Reshaping an antibody Fv against glutathione S-transferase

The target is a glutathione S-transferase from Petrosaviidae: MADVMLLDFWASPFGQRCRIALAEKGVAYEYSEQNLEQKSELLLRSNPVHKKIPVLLHGGRPVCESLIILTYIDEAWPEMMPLLPRDPYARAQARFWANYIDNKVYTMEPRFIKTTEKRTKPCRFNVPQS

The starting Fv is: VH: QVQLQQPGAELVKPGASVKLSCKASGYGATEGLMHWVKQRPGRGLEWIGRILLNYGTTAYNEKFKSKATLTVDKPSSTAYMALSSLTSADSAVYYCARPQPLGRGGLDYWGQGTTLTVSS VL: QAVVTQESALTTSPGETVTLTCRSSTGAVTRRNGANWVQEKPDHLFTGLIGGTSKRAPGVPARFSGSLIGDKAALTITGGQTEDEAIYFCALPHNKEKVFGGGTKLTVL

Folding the sequences together gives this model.
Amino acid sequence: MADVMLLDFWASPFGQRCRIALAEKGVAYEYSEQNLEQKSELLLRSNPVHKKIPVLLHGGRPVCESLIILTYIDEAWPEMMPLLPRDPYARAQARFWANYIDNKVYTMEPRFIKTTEKRTKPCRFNVPQS
Amino acid sequence: QVQLQQPGAELVKPGASVKLSCKASGYGATEGLMHWVKQRPGRGLEWIGRILLNYGTTAYNEKFKSKATLTVDKPSSTAYMALSSLTSADSAVYYCARPQPLGRGGLDYWGQGTTLTVSS
Amino acid sequence: QAVVTQESALTTSPGETVTLTCRSSTGAVTRRNGANWVQEKPDHLFTGLIGGTSKRAPGVPARFSGSLIGDKAALTITGGQTEDEAIYFCALPHNKEKVFGGGTKLTVL
């Protein structure tokens, strides 16, 4: 409906981050639930590099990776309340700790997360396998 | 600025099929959503469906799922709506409409409409 | 199914302010609905006015504004003009579908 679509998976904490951001900004969007066991052509074409959710489509143009999506939402809807601090240092620190949590918490607990999803997901604990 | 060009009229017989075109031009002509809308006198506007021009991904009003098929030909910047098994109830004006690129999802730009007449 | 309800007709005068409303049968209209407003003038001339609840389409005069009032979407015409005499449709999303209201015929006398 709106020209904003979120390719997502209901159980993803990375997707949840985007859902919360869009709700806080008051952005109308279409939620598109993805089957991570049989990835859609839409997902594969919009994120061909990592083939992971979440993906934000704005005017058909993809923005990938949840933390990058948050920054994009802040910049694309500047008339709404900021999601991130405007002070450059505070903003950098917020992004550092969010990235730290993603790298330390979710990639280090694949067994626990795997049992709740039972699949390989592109942006979840089994997809960023290093 | 996006412009949407539709043929003015189509005359077809009951039971036939027709493929209505909507040629887009301007910046972002092949990106984002394209909506299709039906207007009959006294019936207001009915949303038929939309296609995401970038990928050809569709969504339809349930009422029209067996009637309409939306496609896009990106090289010609033309969106199409095929209507099947035509009856007199399909006689209407059909519009394509789309948002401004990277806007807020409005129905900002409209084609002039194609008047479809289904008559024996 | 979801029904979107608008006033069937309203009358105003040049220079007056008029507000049209758009109600959903499924609940309160919020910014997440992203209400659209469209103007139809004689011979099927459609012009987009508002997207995303409040964002004017390019070229739309500033006298047109979109908002939320209570549980409804609203289109306000501040200082209406005779050329604003038209039919105004709102559209709201329900699931992955877009539902139009019945339209409000605005007469400017």
């Amino acid at each position: 409906m709106a020209d904003v679509m979120l390719l997502d998976f209901w159980a993803s904490p990375f997707g949840q981050r985007c859902r919360i951001a869009l709700a806080e900004k008051g952005v109308a969007y279409e939620y598109s639930e993805q089957n991570l066991e049989q990835k859609s052509e839409l997902l594969l074409r919009s994120n061909p590099v990592h083939k992971k959710i979440p993906v934000l489509l704005h005017g058909g143009r993809p923005v990938c990776e949840s933390l990058i999506i948050l920054t994009y939402i802040d910049e694309a809807w500047p008339e709404m309340m900021p999601l991130l601090p405007r002070d450059p240092y505070a903003r950098a620190q917020a992004r550092f700790w969010a990235n730290y949590i993603d790298n330390k918490v979710y990639t280090m607990e694949p067994r626990f997360i795997k049992t709740t999803e039972k699949r390989t997901k592109p942006c979840r604990f089994n997809v960023p396998q290093s | 600025q996006v412009q949407l060009q539709q043929p003015g009229a189509e005359l077809v017989k009951p039971g036939a099929s027709v493929k209505l075109s909507c040629k887009a031009s301007g910046y972002g002509a092949t990106e984002g959503l394209m909506h299709w809308v039906k207007q009959r006198p006294g019936r207001g506007l009915e949303w038929i469906g939309r296609i995401l021009l970038n990928y050809g991904t569709t969504a339809y009003n349930e009422k029209f799922k067996s009637k309409a098929t939306l496609t896009v030909d990106k090289p010609s910047s033309t969106a199409y709506m095929a209507l099947s098994s035509l009856t007199s109830a399909d006689s209407a004006v059909y519009y394509c409409a789309r948002p401004q690129p990277l806007g807020r999802g409005g129905l900002d730009y409209w084609g002039q409409g194609t008047t479809l007449t289904v008559s024996s | 199914q979801a029904v979107v309800t608008q006033e069937s007709a309203l009358t105003t005068s040049p220079g007056e302010t008029v507000t049209l409303t758009c109600r959903s049968s499924t609940g309160a209209v919020t910014r997440r609905n992203g209400a659209n407003w469209v103007q139809e003038k004689p011979d099927h001339l459609f012009t987009g006015l508002i997207g995303g609840t409040s964002k004017r389409a390019p070229g739309v005069p500033a006298r047109f504004s979109g908002s939320l009032i209570g549980d409804k979407a609203a289109l306000t015409i501040t200082g209406g003009q005779t050329e604003d005499e038209a039919i105004y449709f709102c559209a709201l999303p329900h699931n992955k579908e877009k539902v139009f209201g019945g339209g409000t015929k605005l007469t400017v006398l």

All structures and binding outcomes here are computed, not measured. Each chain is numbered sequentially, with H: and L: marking heavy and light chain residues and target residues left unprefixed.

The first candidate changes H:Gly32 to Pro and H:Pro99 to Ala. The glycine shares a backbone hydrogen bond with Gly59, and H:Pro99 rests against Asp3. Does this reduce affinity? Yes, predicted affinity falls sharply, and no reliable binding arrangement emerges. Proline may distort the backbone facing Gly59, though either change could be responsible.

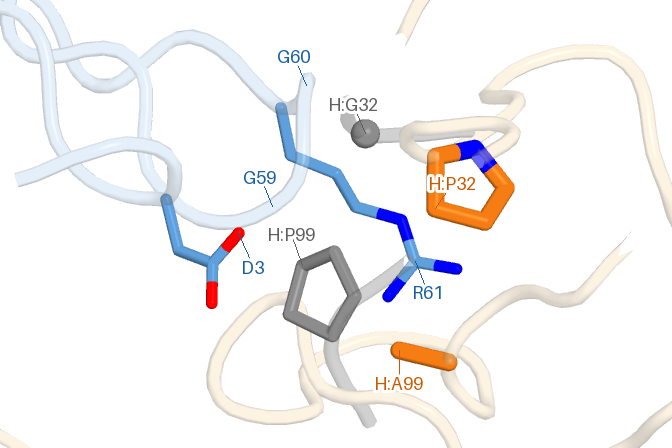
H:Gly32 to Pro and H:Pro99 to Ala near Asp3 and Gly59, with old side chains gray, new ones orange and target residues blue. These views use one predicted model apiece and draw its polar contacts as dashes; the discussion ignores those that don't recur across predictions.

H:Gly105 grazes Met1, Ala2 and Asp3, while L:Lys96 brushes Met1, Glu30 and Tyr31. Is H:Gly105 to Lys with L:Lys96 to Asn worth pursuing? No, it is predicted to bind far worse. Its placement is uncertain, so contacts cannot explain the loss.

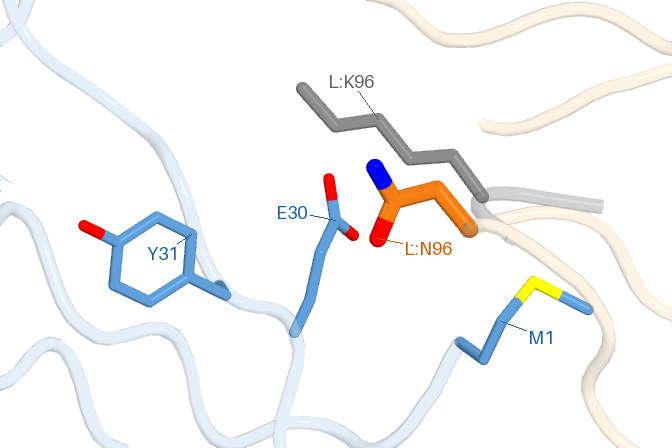
L:Lys96 to Asn, overlaid on the earlier pose beside Met1, Glu30 and Tyr31.

H:Leu52 lightly contacts Met5, Leu42, Leu57 and Gly60, and L:Pro93 lies against Met1. Does H:Leu52 to Ala with L:Pro93 to Gly improve on the working design? No, computed binding declines steeply, leaving no dependable pose. Smaller residues may leave a gap or loosen a loop.

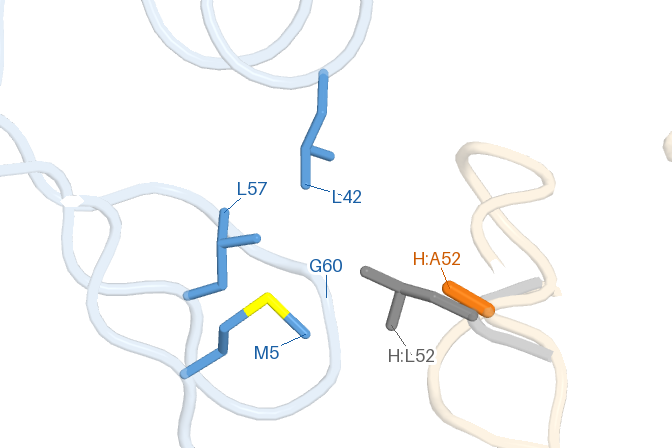
H:Leu52 to Ala, overlaid on the earlier pose beside Met5, Leu42 and Leu57.

L:Lys98 also leans on Met1. Would L:Lys98 to Tyr keep, gain or lose binding? It is expected to gain, and it enters the working design. Tyrosine retains the contact and hydrogen-bonds to the Met1 backbone. Elsewhere H:Leu33 gains a hydrogen bond to Asp3, while H:Asn54 and H:Tyr55 lose some contacts. An uncharged residue may better suit the target's amino terminus.

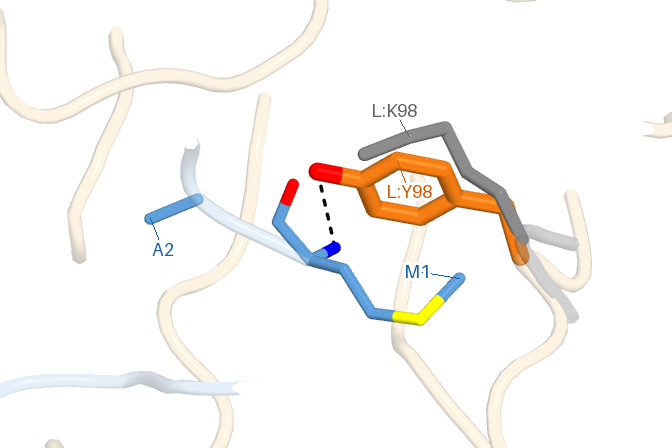
L:Lys98 to Tyr beside Met1 and Ala2.

H:Gly106 only skims Met1. Would skipping H:Gly106 to Leu mean missing a better binder? No, predicted binding declines. Leucine settles against Met1, but L:Lys96 loses contact with Glu30, suggesting that the bulk shifts the surrounding fit.

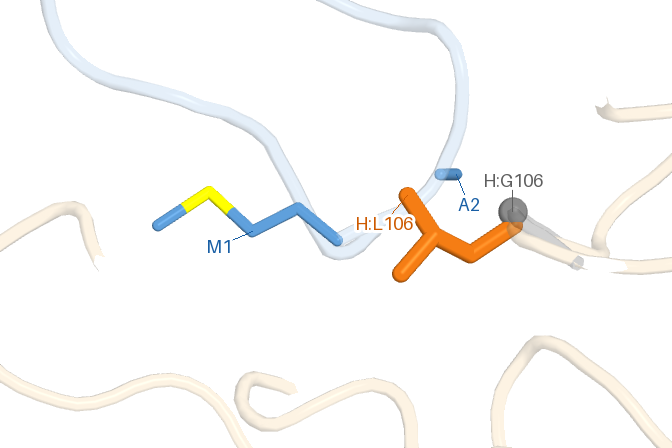
H:Gly106 to Leu beside Met1 and Ala2.

H:Asn54 sits against Gly60 and hydrogen-bonds to its backbone, while H:Leu102 contacts His58. Is it true that H:Asn54 to Tyr with H:Leu102 to Ile binds more poorly? Yes, far more poorly in the prediction, with no trustworthy placement. Tyrosine may be too long for asparagine's polar contact, but neither change is tested alone.

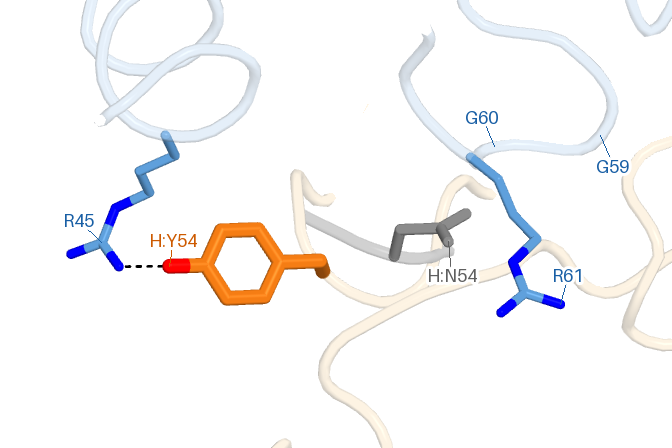
H:Asn54 to Tyr near Arg45, Gly59 and Gly60.

L:Gly34 just reaches Ala28. Does L:Gly34 to Leu reduce affinity? Yes, modelled affinity drops greatly. Leucine meets Ala2 and Ala28, but L:Arg31 leaves Gly26 and Met80, and L:Arg32 leaves Ala23. The side chain probably props the loop away from the target.

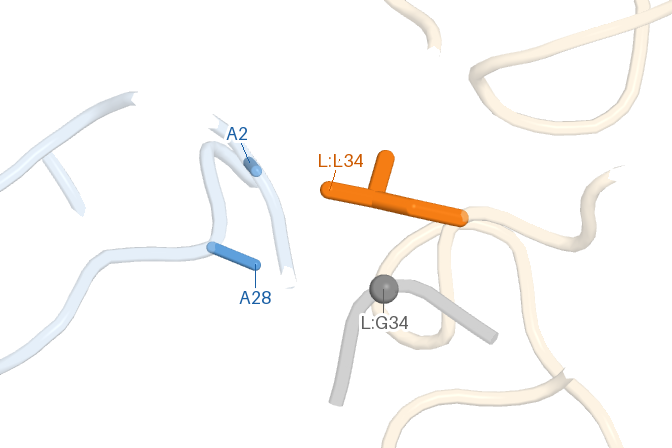
L:Gly34 to Leu beside Ala2 and Ala28.

H:Leu33 touches Asp3 and bonds to it through the backbone, whereas H:Pro101 has no consistent partner. Is H:Leu33 to Phe with H:Pro101 to Leu worth pursuing? Yes, it is predicted to bind better, and both changes carry forward. Phenylalanine spans Ala2, Asp3 and Met5, leucine reaches Gly59, and H:Asn54 and H:Tyr55 regain hydrogen bonds. Broader nonpolar coverage may help, though the credit cannot be divided.

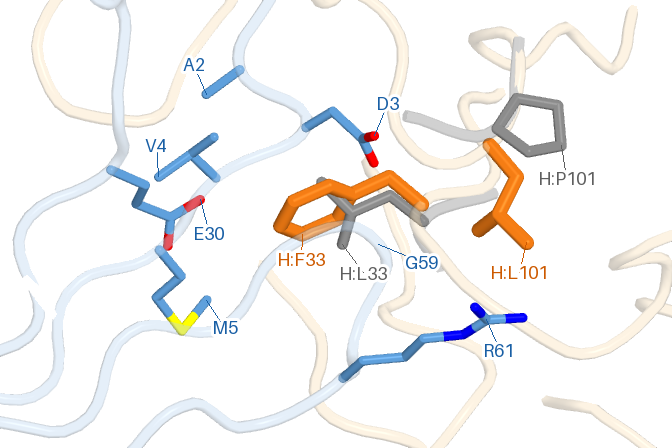
H:Leu33 to Phe and H:Pro101 to Leu near Ala2, Asp3, Met5 and Gly59.

H:Gly105 now shares a backbone hydrogen bond with Met1. Does H:Gly105 to Ile improve on the working design? No, computed binding declines. Isoleucine merely brushes Met1, and despite gains elsewhere, H:His35 loses Met1 and H:Leu102 loses Arg61. This turn may need glycine's small size or flexibility.

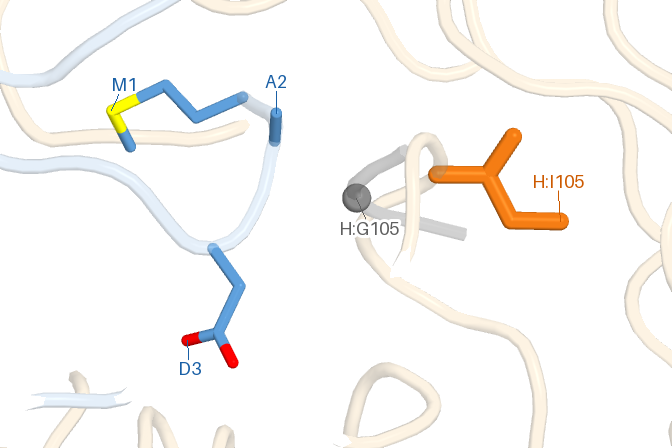
H:Gly105 to Ile near Met1, Ala2 and Asp3.

H:Thr57 grazes Leu42, and L:Tyr98 rests on Met1. Would H:Thr57 to Asp with L:Tyr98 to Asn keep, gain or lose binding? It is expected to gain, so both join the working design. Aspartate fits against Leu42, asparagine keeps the Met1 contact, H:Trp47 reaches Met1, and the H:Gly103 backbone bonds to His58. A closer overall fit may outweigh repulsion between the aspartate and nearby Glu30, but neither change is isolated.

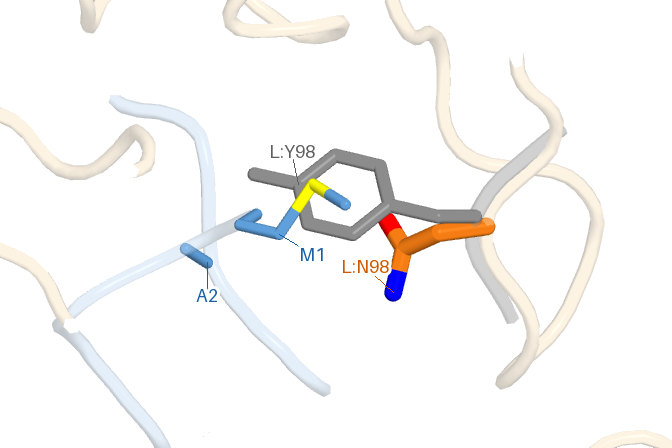
L:Tyr98 to Asn beside Met1 and Ala2.

H:Gly105 now skims Met1, Ala2 and Asp3, and L:Asn36 just reaches Met1. Would skipping H:Gly105 to Thr with L:Asn36 to Phe mean missing a better binder? No, modelled binding weakens. Phenylalanine presses on Met1 and threonine stays marginal, while H:Gly103 loses its hydrogen bonds to Asp3 and His58. This again suggests a need for glycine, although phenylalanine may contribute.

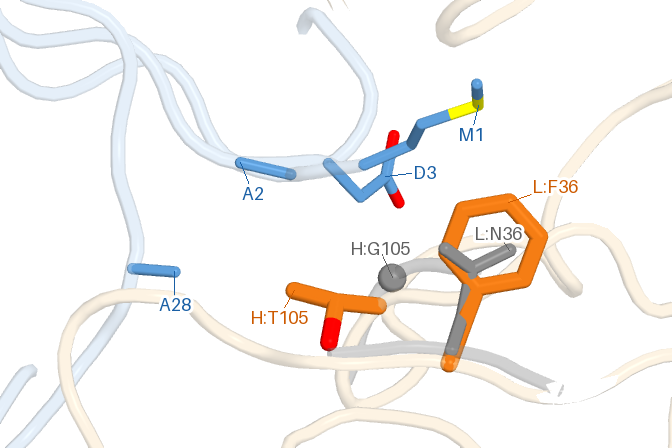
H:Gly105 to Thr and L:Asn36 to Phe near Met1, Ala2 and Asp3.

H:Arg50 forms a salt bridge with Glu30. H:Arg104 forms another with Glu79, lies against Trp77 and hydrogen-bonds to the Ala76 backbone. Is it true that H:Arg50 to Pro with H:Arg104 to Leu binds more poorly? Yes, predicted binding is far weaker, with no settled pose. Losing the charge pairs is a plausible cause, and proline may also disturb the backbone.

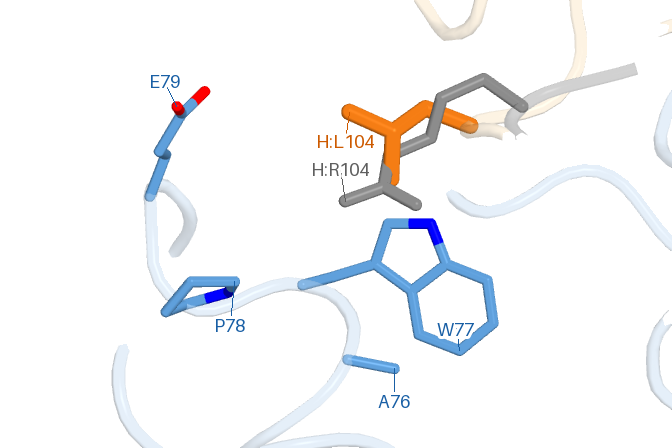
H:Arg104 to Leu near Ala76, Trp77 and Glu79.

H:Phe33 covers Ala2, Asp3 and Met5, while H:Leu102 contacts His58 and Arg61 and makes a backbone hydrogen bond to Asp3. Does H:Phe33 to Trp with H:Leu102 to Asp reduce affinity? Yes, computed affinity falls heavily. Tryptophan keeps Asp3 and Met5 but loses Ala2, and aspartate trades leucine's contacts for a salt bridge with Arg61. The ring may be too large, or the charge pair a poor substitute for nonpolar contact.

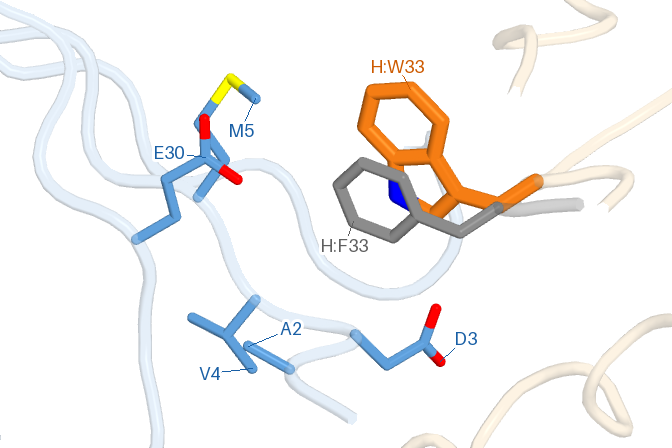
H:Phe33 to Trp near Ala2, Asp3 and Met5.

H:Tyr55 nestles among Leu42, Arg45, Ser46 and Leu57, with hydrogen bonds to Arg45 and Gly60. Is H:Tyr55 to Phe worth pursuing? Not for binding, which is predicted to stay about the same, so tyrosine remains. Phenylalanine loses Leu57 and the Gly60 bond but keeps the rest, suggesting that the hydroxyl adds little.

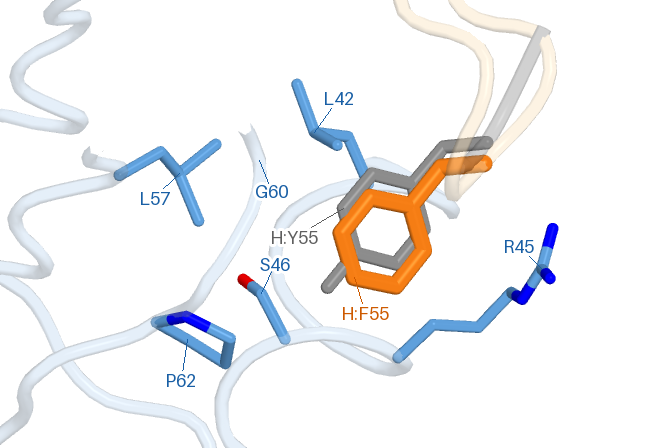
H:Tyr55 to Phe among Leu42, Arg45, Ser46, Leu57 and Gly60.

H:Arg104 still holds Ala76, Trp77 and Glu79, and H:Gly106 now shares a backbone hydrogen bond with Met1. Does H:Arg104 to Tyr with H:Gly106 to Tyr improve on the working design? No, predicted binding declines. H:Tyr104 keeps Trp77 but loses Ala76 and offers Glu79 only a hydrogen bond. H:Tyr106 contacts Met1 without the backbone bond, while H:His35 and H:Trp47 lose Met1. Lost charge, crowding or both could be responsible.

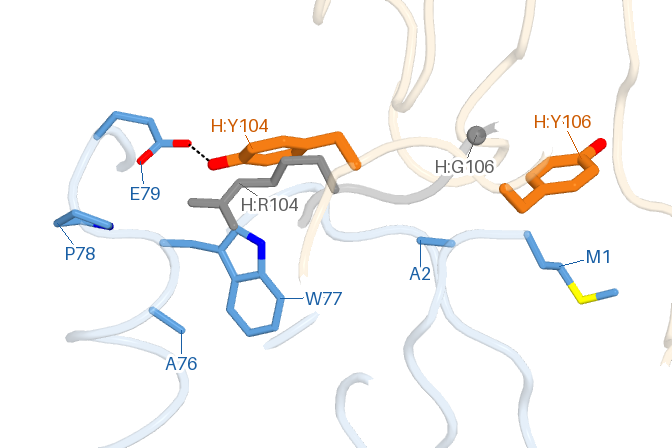
H:Arg104 to Tyr and H:Gly106 to Tyr near Met1, Trp77 and Glu79.

The best design overall carries H:Leu33 to Phe, H:Thr57 to Asp, H:Pro101 to Leu and L:Lys98 to Asn, the last by way of tyrosine. Its interface is confidently modelled, and it is predicted to bind far better than the start.

Its sequence is: VH: QVQLQQPGAELVKPGASVKLSCKASGYGATEGFMHWVKQRPGRGLEWIGRILLNYGDTAYNEKFKSKATLTVDKPSSTAYMALSSLTSADSAVYYCARPQLLGRGGLDYWGQGTTLTVSS VL: QAVVTQESALTTSPGETVTLTCRSSTGAVTRRNGANWVQEKPDHLFTGLIGGTSKRAPGVPARFSGSLIGDKAALTITGGQTEDEAIYFCALPHNKENVFGGGTKLTVL

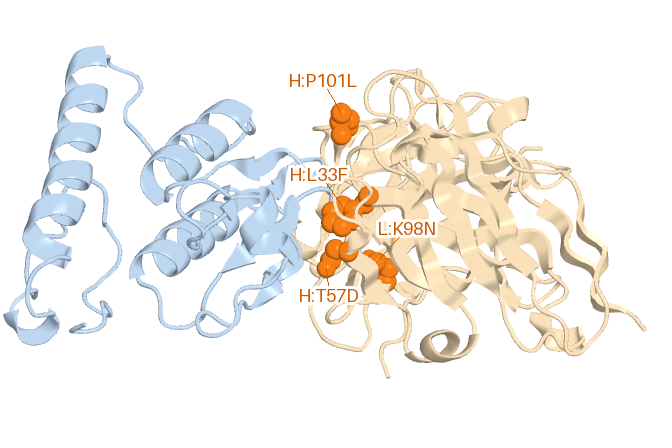
The final complex, with the target pale blue, the binder pale orange and side chains that differ from the start as orange spheres.

The predictions favor a binder that surrounds the start of the target chain. H:His35, H:Trp47, H:Leu107, L:Phe100 and an uncharged L:Asn98 gather around Met1, while the ring of H:Phe33 covers Ala2, Asp3 and Met5. Nonpolar H:Leu101 and H:Leu102 meet the turn from His58 to Arg61, alongside the backbone of H:Gly32 and the short, polar H:Asn54. Either tyrosine or phenylalanine at H:55 suits the patch around Leu42. Opposite charges pair H:Glu31 with Arg61, H:Arg50 with Glu30 and H:Arg104 with Glu79.

The predictions most clearly disfavor bulky replacements for L:Gly34, H:Gly105 and H:Gly106, each of which is tested alone. Paired changes also argue, less directly, against removing those arginines, putting proline at H:32, enlarging H:Phe33 or H:Asn54, shrinking H:Leu52 or making H:Leu102 acidic. A new contact seems to help little when it displaces those already around it.